The target is a HypC/HybG/HupF family hydrogenase formation chaperone from Pseudomonadota.

Target sequence: MCLALPAKVVAIDKSTDTATVAVGEVKKDVSLALVDAVKVDDFVLIHVGYALNTIDQEEAEETLRLFAEAGLTDKLGNELTDEMTE

Starting nanobody, numbered sequentially along the chain: DVQLVESGGGSVQAGGSLRLSCAASGRTDGIFLVAWFRQAPGKEREFVVAIFLKYGIISYADSVKGRFTISVDNAKDTVYLQMNSLKPEDTAVYYCAAVRPNYDYYEESHYWGLGTQVTVSS

This is the structural model for those sequences.
């Protein structure tokens, strides 16, 4: 699944220009190369190892609620923790 | 406060095309996300495509990438899904969904249509 996902920034490493982001309990490192001025506690859209854009907290939370209602909760976790073949 | 109505479903032979519409009415200003999902009988609901309207970001499921195209007509508050090179595996009920962020706890913030059937014969 190549869905752009909302995630919360929990840590930033300026030396590598990366962030650790969380979707629920799952954490992943993403590149900040495509965005500016990201801070801890910001929300971002992530896709294929990159943060694409900052977004509002309400936008992120309501999008994740829609995805959970759609039955994507397990797949969202797999997207972040799985070694994707694609 | 937002109502979504899908249309354009129907039956088509494999290799054919259909165009689905998702018409929004009500409080359509501030819609952040529109997405299509599909569900075949006996299967789990599957993500098809999402458009994040505020940022212009589009994400397709791998199974439809290159064959399906989402587009928006803001004047009609309508999102289209052009489905080309259809396969029997695309047979499903297609649902449109939308997110309109709500900063009040009293109102719904995401909405579903009732679905439109797509049937692809081999």
């Amino acid at each position: 699944m190549c869905l752009a996902l909302p995630a919360k920034v929990v840590a930033i490493d300026k030396s590598t220009d990366t962030a650790t982001v969380a979707v629920g309990e799952v954490k992943k490192d993403v590149s900040l190369a495509l965005v500016d001025a990201v801070k801890v506690d910001d929300f971002v859209l992530i896709h294929v190892g990159y943060a694409l854009n900052t977004i509002d907290q309400e936008e992120a939370e309501e999008t994740l609620r829609l995805f959970a209602e759609a039955g994507l909760t397990d797949k969202l976790g797999n997207e972040l923790t799985d070694e994707m073949t694609e | 406060d937002v109502q979504l109505v899908e249309s354009g479903g129907g039956s088509v032979q494999a290799g054919g095309s259909l165009r689905l519409s998702c018409a929004a009415s009500g409080r359509t200003d501030g819609i952040f996300l529109v997405a299509w999902f599909r569900q075949a009988p006996g299967k789990e609901r599957e993500f098809v495509v999402a458009i994040f309207l505020k940022y212009g970001i589009i994400s397709y499921a791998d199974s439809v990438k290159g064959r399906f195209t989402i587009s928006v007509d803001n004047a009609k508050d309508t999102v289209y899904l052009q489905m080309n090179s259809l396969k029997p595996e695309d047979t499903a009920v297609y649902y449109c969904a939308a997110v309109r962020p709500n900063y009040d706890y009293y109102e719904e913030s995401h909405y579903w249509g009732l679905g439109t059937q797509v049937t692809v014969s081999s």

All structures and binding outcomes described here come from computation, and none has been measured.

Q: In the binder, Tyr55 lies against the target's Leu45, Asn53 and Ile55 and hydrogen-bonds to Glu59 and the Thr54 backbone. Tyr103 hydrogen-bonds to target Asp56 and touches Glu58, while Ser109 touches target Glu62. What happens on changing Tyr55 to Phe, Tyr103 to Ala and Ser109 to Phe together?

A: The variant is a far poorer predicted binder, so the starting sequence remains the working design. No reliable bound structure emerges. Losing the tyrosines' hydrogen bonds may matter, as may the added bulk at 109, but these effects cannot be separated.

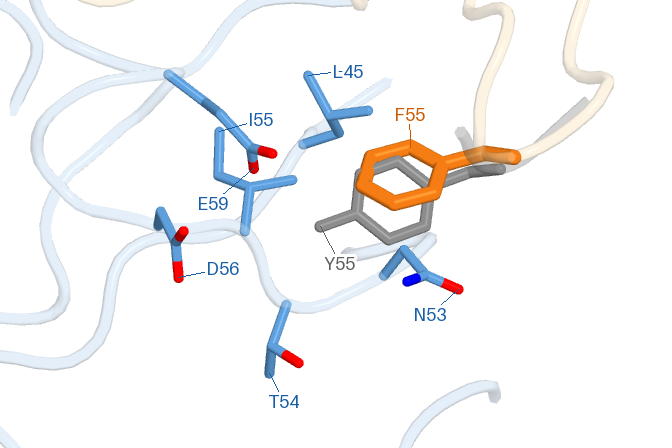
Tyr55 to Phe, overlaid on the earlier pose, with the old side chain gray, the new one orange and target residues, including Thr54 and Glu59, blue. Dashes in these pictures mark polar contacts in a single prediction; the description keeps to bonds found in a majority of the models.

Q: Binder His110 rests on Leu66 and Glu69 of a target helix, hydrogen-bonding to the latter. What does His110 to Arg do?

A: It is predicted to strengthen binding, and it joins the working design. Arg110 forms salt bridges with target Glu62 and Glu69 and lies along Arg65, Leu66 and Glu69. Its long, positive side chain probably gains enough from the glutamates to outweigh repulsion from target Arg65.

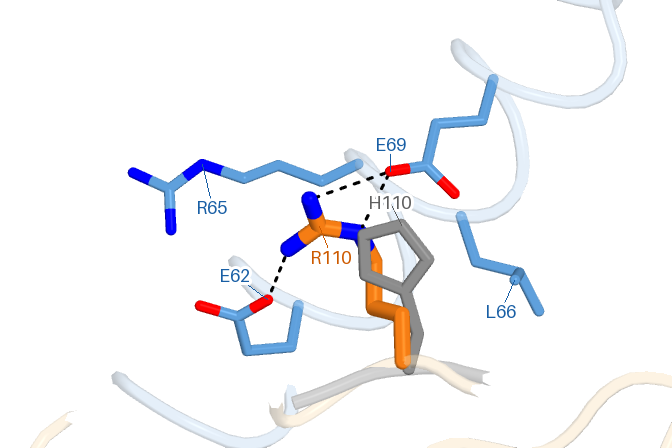
His110 to Arg, with target Glu62, Arg65, Leu66 and Glu69.

Q: Binder Phe52 sits against the target's Ala4, Leu45 and Thr63. How does a smaller, more polar ring fare in Phe52 to His?

A: Predicted binding weakens greatly, and Phe stays. His52 keeps only the Leu45 contact. Binder Lys54 gains packing against target Glu59, but Leu33 loses target Thr63, and Tyr55 loses its bond to the target's Thr54 backbone. This largely nonpolar patch seems to need a larger, more hydrophobic ring.

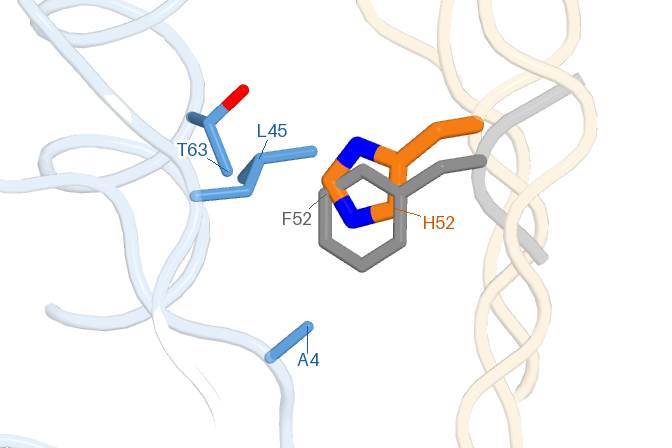
Phe52 to His, beside target Ala4, Leu45 and Thr63.

Q: In the binder's CDR1, Phe32 touches target Ile55 and Glu59. What follows from Phe32 to Ile?

A: The result is a much poorer predicted binder, and the change is dropped. The model cannot place the variant with confidence. Since both residues are hydrophobic, shape is a plausible cause: isoleucine branches right next to the backbone and may fit this loop badly.

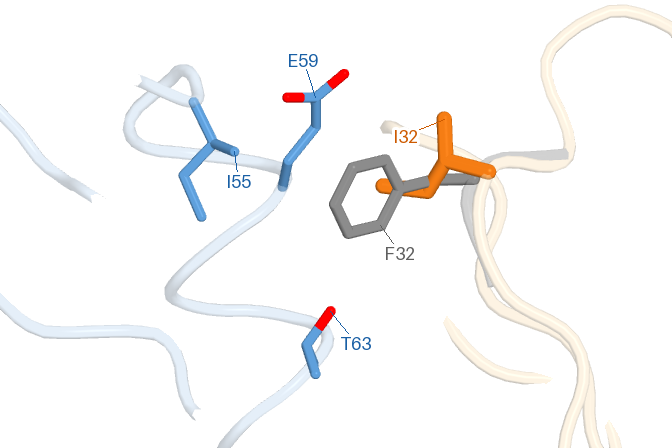
Phe32 to Ile, overlaid on the earlier pose near target Ile55, Glu59 and Thr63.

Q: The methyl group of binder Ala97 meets target Leu66. What is the effect of removing it with Ala97 to Gly?

A: Predicted binding is about the same, and the working design keeps Ala. Glycine only grazes Leu66, which suggests that the methyl contributes little, perhaps because binder Val99, Arg110 and Trp112 also cover that leucine.

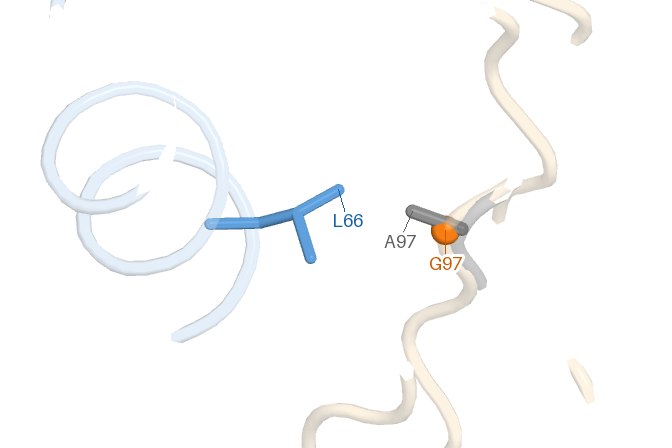
Ala97 to Gly, next to target Leu66.

Q: Return to binder Phe52, on target Ala4, Leu45 and Thr63. What does adding a hydroxyl, through Phe52 to Tyr, bring?

A: It gives a better predicted binder, and Tyr52 is carried forward. The ring keeps those contacts, and the residue now hydrogen-bonds to the target's Ala4 backbone. The likely benefit is that the hydroxyl reaches a polar backbone group without sacrificing any packing.

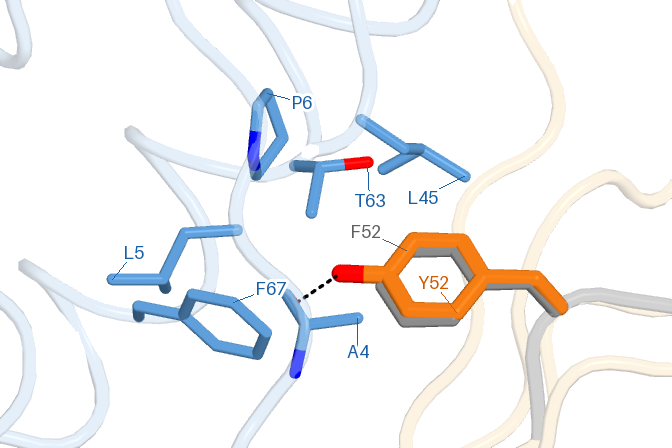
Phe52 to Tyr, among target residues including Ala4, Leu45 and Thr63.

Q: Binder Phe32 still lies against target Ile55 and Glu59. How does Phe32 to Leu turn out?

A: There is little difference in predicted binding, so Phe remains. Leu32 touches Glu59 but not Ile55, and binder Tyr55 trades its hydrogen bond to the target's Thr54 backbone for one to Glu59. An aromatic ring thus appears dispensable at 32, supporting the idea that isoleucine's trouble is where it branches.

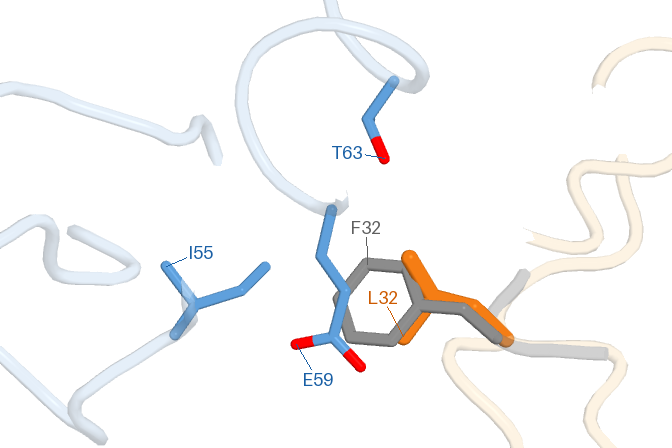
Phe32 to Leu, with target Ile55, Glu59 and Thr63.

Q: In the binder, Lys54 forms a salt bridge with target Glu59, Ala97 touches target Leu66, and Ala98 has no consistent partner. What comes of combining Lys54 to Arg, Ala97 to Trp and Ala98 to Asn?

A: The set is predicted to weaken binding sharply and is discarded. It yields no dependable complex to inspect. Arginine preserves the charge, whereas tryptophan needs far more room than alanine, so crowding at 97 is a reasonable guess, though any of the changes could be responsible.

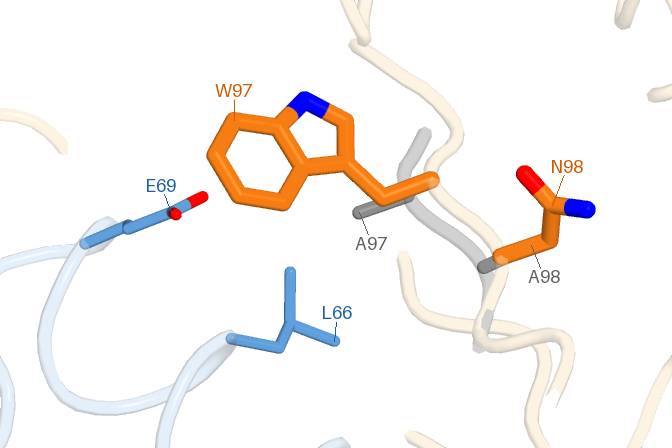
Ala97 to Trp and Ala98 to Asn, with target Leu66 and Glu69.

Q: Binder Val99 sits on the target helix at Glu62 and Leu66. What does the extra carbon of Val99 to Leu do?

A: It is predicted to weaken binding, and Val is retained. Leu99 additionally reaches target Thr63, while binder Tyr52 gains target Ile55 and binder Ser109 hydrogen-bonds to target Glu62. However, binder Leu33 loses target Phe67, Tyr52 stops packing against target Ala4, and Tyr55 again switches its bond from target Thr54 to Glu59. The longer side chain may nudge its neighbors out of a better fit.

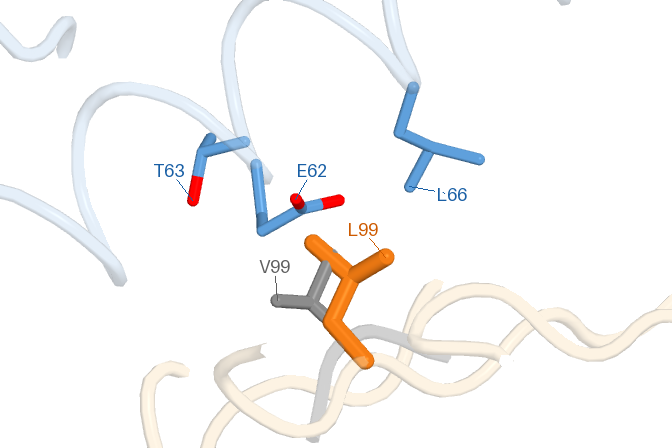
Val99 to Leu, against target Glu62, Thr63 and Leu66.

Q: Binder Lys54 pairs its charge with target Glu59. Where does Lys54 to Tyr lead?

A: It leads to a far poorer predicted binder, so Lys stays. The variant has no trustworthy modelled position on the target. A neutral, bulky ring cannot form the salt bridge, and the lost charge, the added bulk or both may explain the drop.

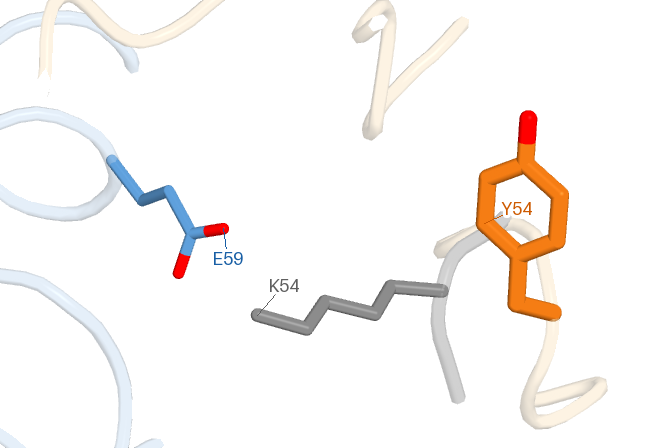
Lys54 to Tyr, overlaid on the earlier pose beside target Glu59.

Q: Near the target's N-terminus, binder Ser59 touches target Leu3 and hydrogen-bonds to the Ala4 backbone. What about Ser59 to Lys?

A: This variant is a poorer predicted binder and is set aside. Lys59 touches target Leu3, Ala4 and His47 and hydrogen-bonds to His47, but the Ala4 backbone bond is gone. Binder Phe37 also loses target Leu72, and binder Asp62 loses a bond to the target's Met1 backbone. A short polar residue probably lets this end of the target sit more snugly.

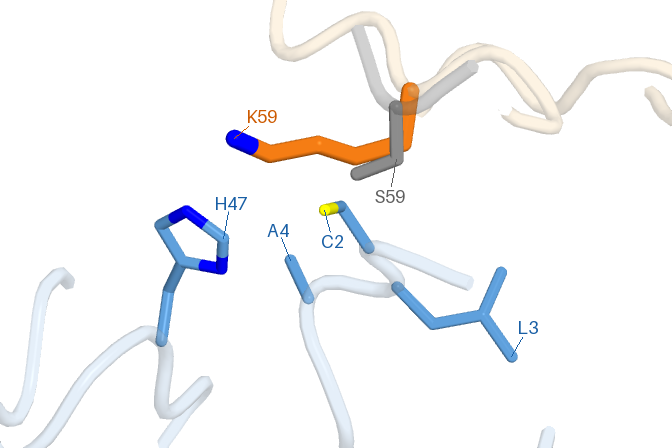
Ser59 to Lys, with target Cys2, Leu3, Ala4 and His47.

Q: Binder Ala98 makes no lasting contact with the target. Does Ala98 to Leu alter the picture?

A: Predicted binding is essentially unchanged, and Ala is kept. Even leucine merely brushes target Leu66, so this side chain probably points mostly away from the interface.

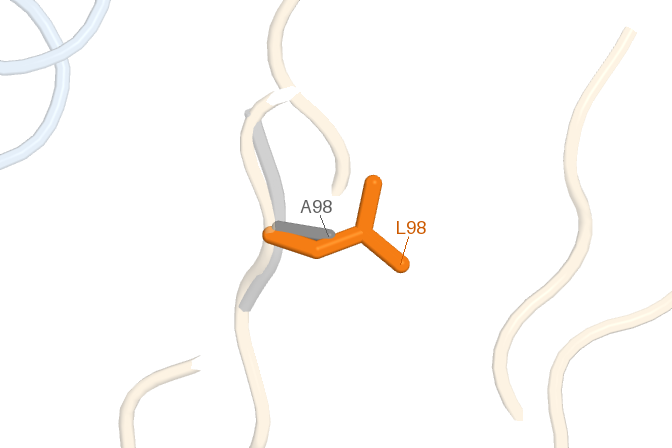
Ala98 to Leu, with no target residue near enough to be drawn.

Q: Binder Ser109 rests against target Glu62. How does Ser109 to Tyr compare?

A: The change is predicted to weaken binding and is not adopted. Tyr109 touches target Glu58 as well as Glu62, while binder Asp62 loses its bond to the target's Met1 backbone. One reading is that a large neutral ring screens the glutamates from water without offering an opposite charge in return.

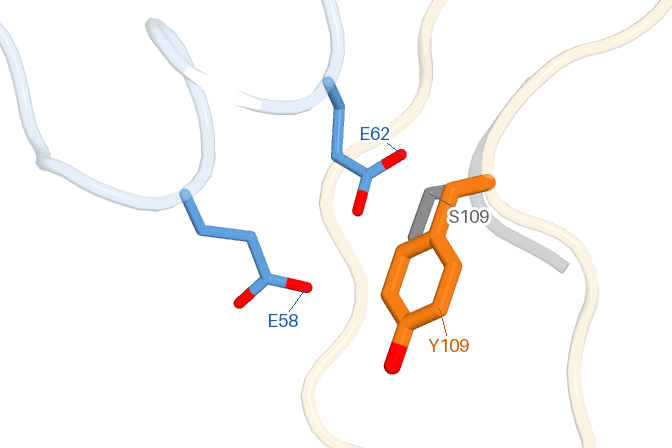
Ser109 to Tyr, beside target Glu58 and Glu62.

Q: Binder Asp29 has no regular target contact, and Ser109 touches target Glu62. Binder Tyr55 covers target Leu45, Asn53 and Ile55 and bonds to the Thr54 backbone. What results from Asp29 to Ser, Tyr55 to Val and Ser109 to Arg together?

A: The combination is a better predicted binder and becomes the working design. Ser29 stays out of steady contact, Val55 touches only target Asn53, and Arg109 forms a salt bridge with target Glu58 while still touching Glu62. Binder Lys54 gains a salt bridge to target Asp56, although Asp62 loses its bond to target Met1 and Tyr103 leaves target Glu58. Removing a negative charge and adding a positive one may suit this acidic surface, but no single change can be given the credit.

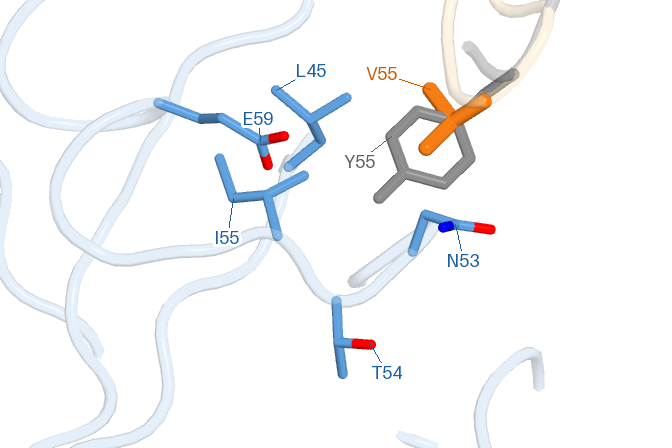
Tyr55 to Val, with target Leu45, Asn53, Thr54, Ile55 and Glu59.

Q: Binder Ala50 just reaches target Leu3. Tyr52 lies on target Ala4, Leu45 and Thr63, bonding to the Ala4 backbone, and Arg109 pairs with target Glu58 and touches Glu62. What do Ala50 to Val, Tyr52 to Leu and Arg109 to His do as a group?

A: They are predicted to weaken binding greatly, and none is kept. The nanobody is modelled in a different placement, with Val50 on target Leu64 and Ala68, Leu52 on target Val23 and Leu64, and His109 hydrogen-bonded to target Asn78 and Thr81. Losing Tyr52 may remove an anchor for the original arrangement, though this trial does not isolate it.

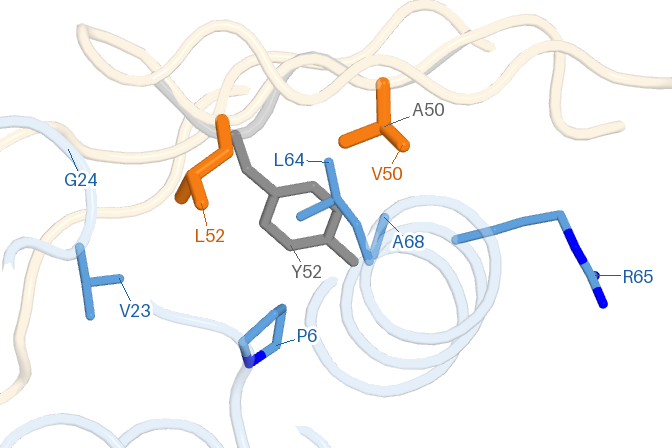
Tyr52 to Leu and Ala50 to Val, with the old binder overlaid on the new pose near target Val23, Leu64 and Ala68.

Q: Binder Arg109 has its salt bridge to target Glu58 and its contact with Glu62. What happens with Arg109 to His alone?

A: The variant is about as good a predicted binder, and Arg stays. His109 touches Glu62 without the salt bridge, so that bridge seems to add little. This also points toward positions 50 and 52, or the combination, as the source of the previous trial's loss.

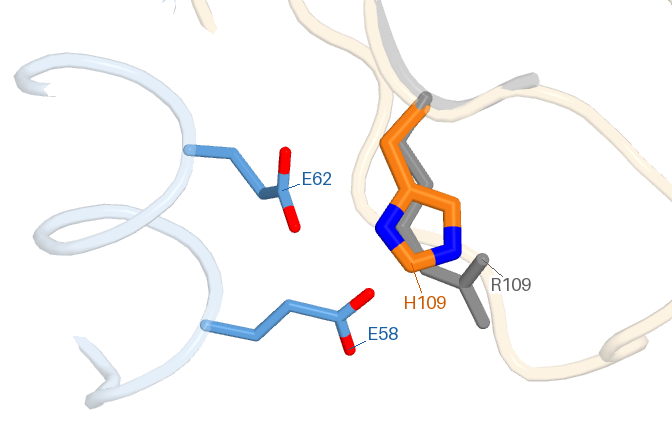
Arg109 to His, with target Glu58 and Glu62.

Q: Binder Tyr52 fits against target Ala4, Leu45 and Thr63 and hydrogen-bonds to the Ala4 backbone. What is the effect of Tyr52 to Asp?

A: Binding is predicted to weaken severely, and Tyr is retained. No convincing bound arrangement is found. Aspartate is probably too short to replace the ring, and it would bury a negative charge in a mostly nonpolar patch.

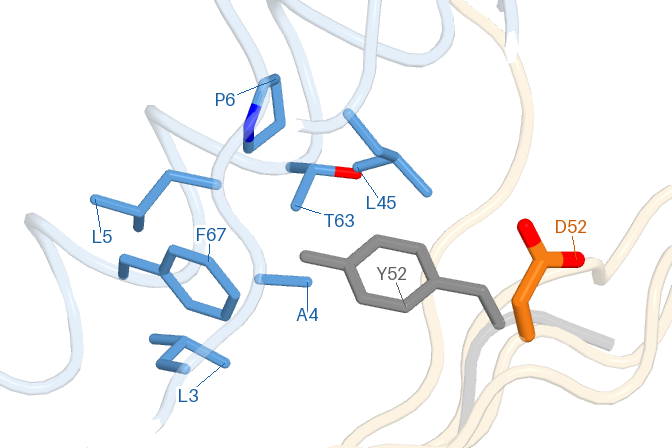
Tyr52 to Asp, overlaid on the earlier pose among target residues including Ala4, Leu45 and Thr63.

The best design overall carries Asp29 to Ser, Phe52 to Tyr, Tyr55 to Val, Ser109 to Arg and His110 to Arg. It is a far better predicted binder than the starting nanobody, and its interface is modelled with confidence.

Final sequence: DVQLVESGGGSVQAGGSLRLSCAASGRTSGIFLVAWFRQAPGKEREFVVAIYLKVGIISYADSVKGRFTISVDNAKDTVYLQMNSLKPEDTAVYYCAAVRPNYDYYEERRYWGLGTQVTVSS

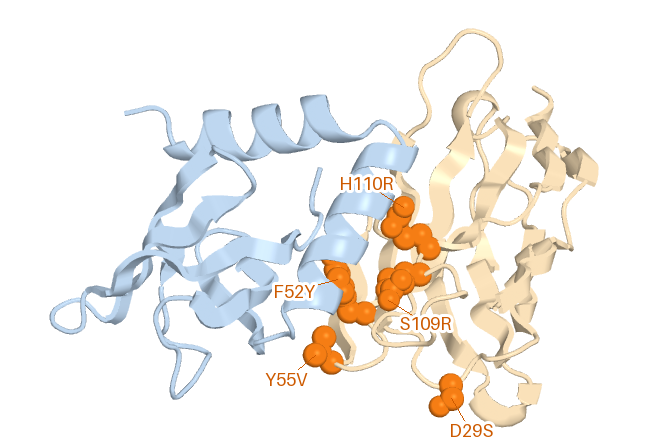
The whole final complex, with the target pale blue, the binder pale orange and the side chains that differ from the start as orange spheres.

What, then, does this target want from a binder? The predictions favor a large aromatic ring at binder position 52, best of all tyrosine, which packs against target Leu45 and Thr63 while bonding to the Ala4 backbone. They favor positive side chains facing the acidic helix and the loop before it, with Arg110 at target Glu62 and Glu69, and Lys54 at target Asp56 and Glu59. They also favor compact residues at 59 and 99, serine and valine respectively, and either Phe or Leu at 32. Binder Leu33, Phe37, Phe47 and Trp112 supply hydrophobic packing across target Leu3, Leu66, Phe67, Ala70 and Leu72, although no trial tests them.

The predictions leave some freedom, accepting Gly at 97, Leu at 98, Arg or His at 109, and Val at 55 alongside its companion changes. They argue against His or Asp at 52, Ile at 32, Tyr at 54 or 109, and the longer Lys at 59 or Leu at 99, which reach new target residues but disturb contacts already in place.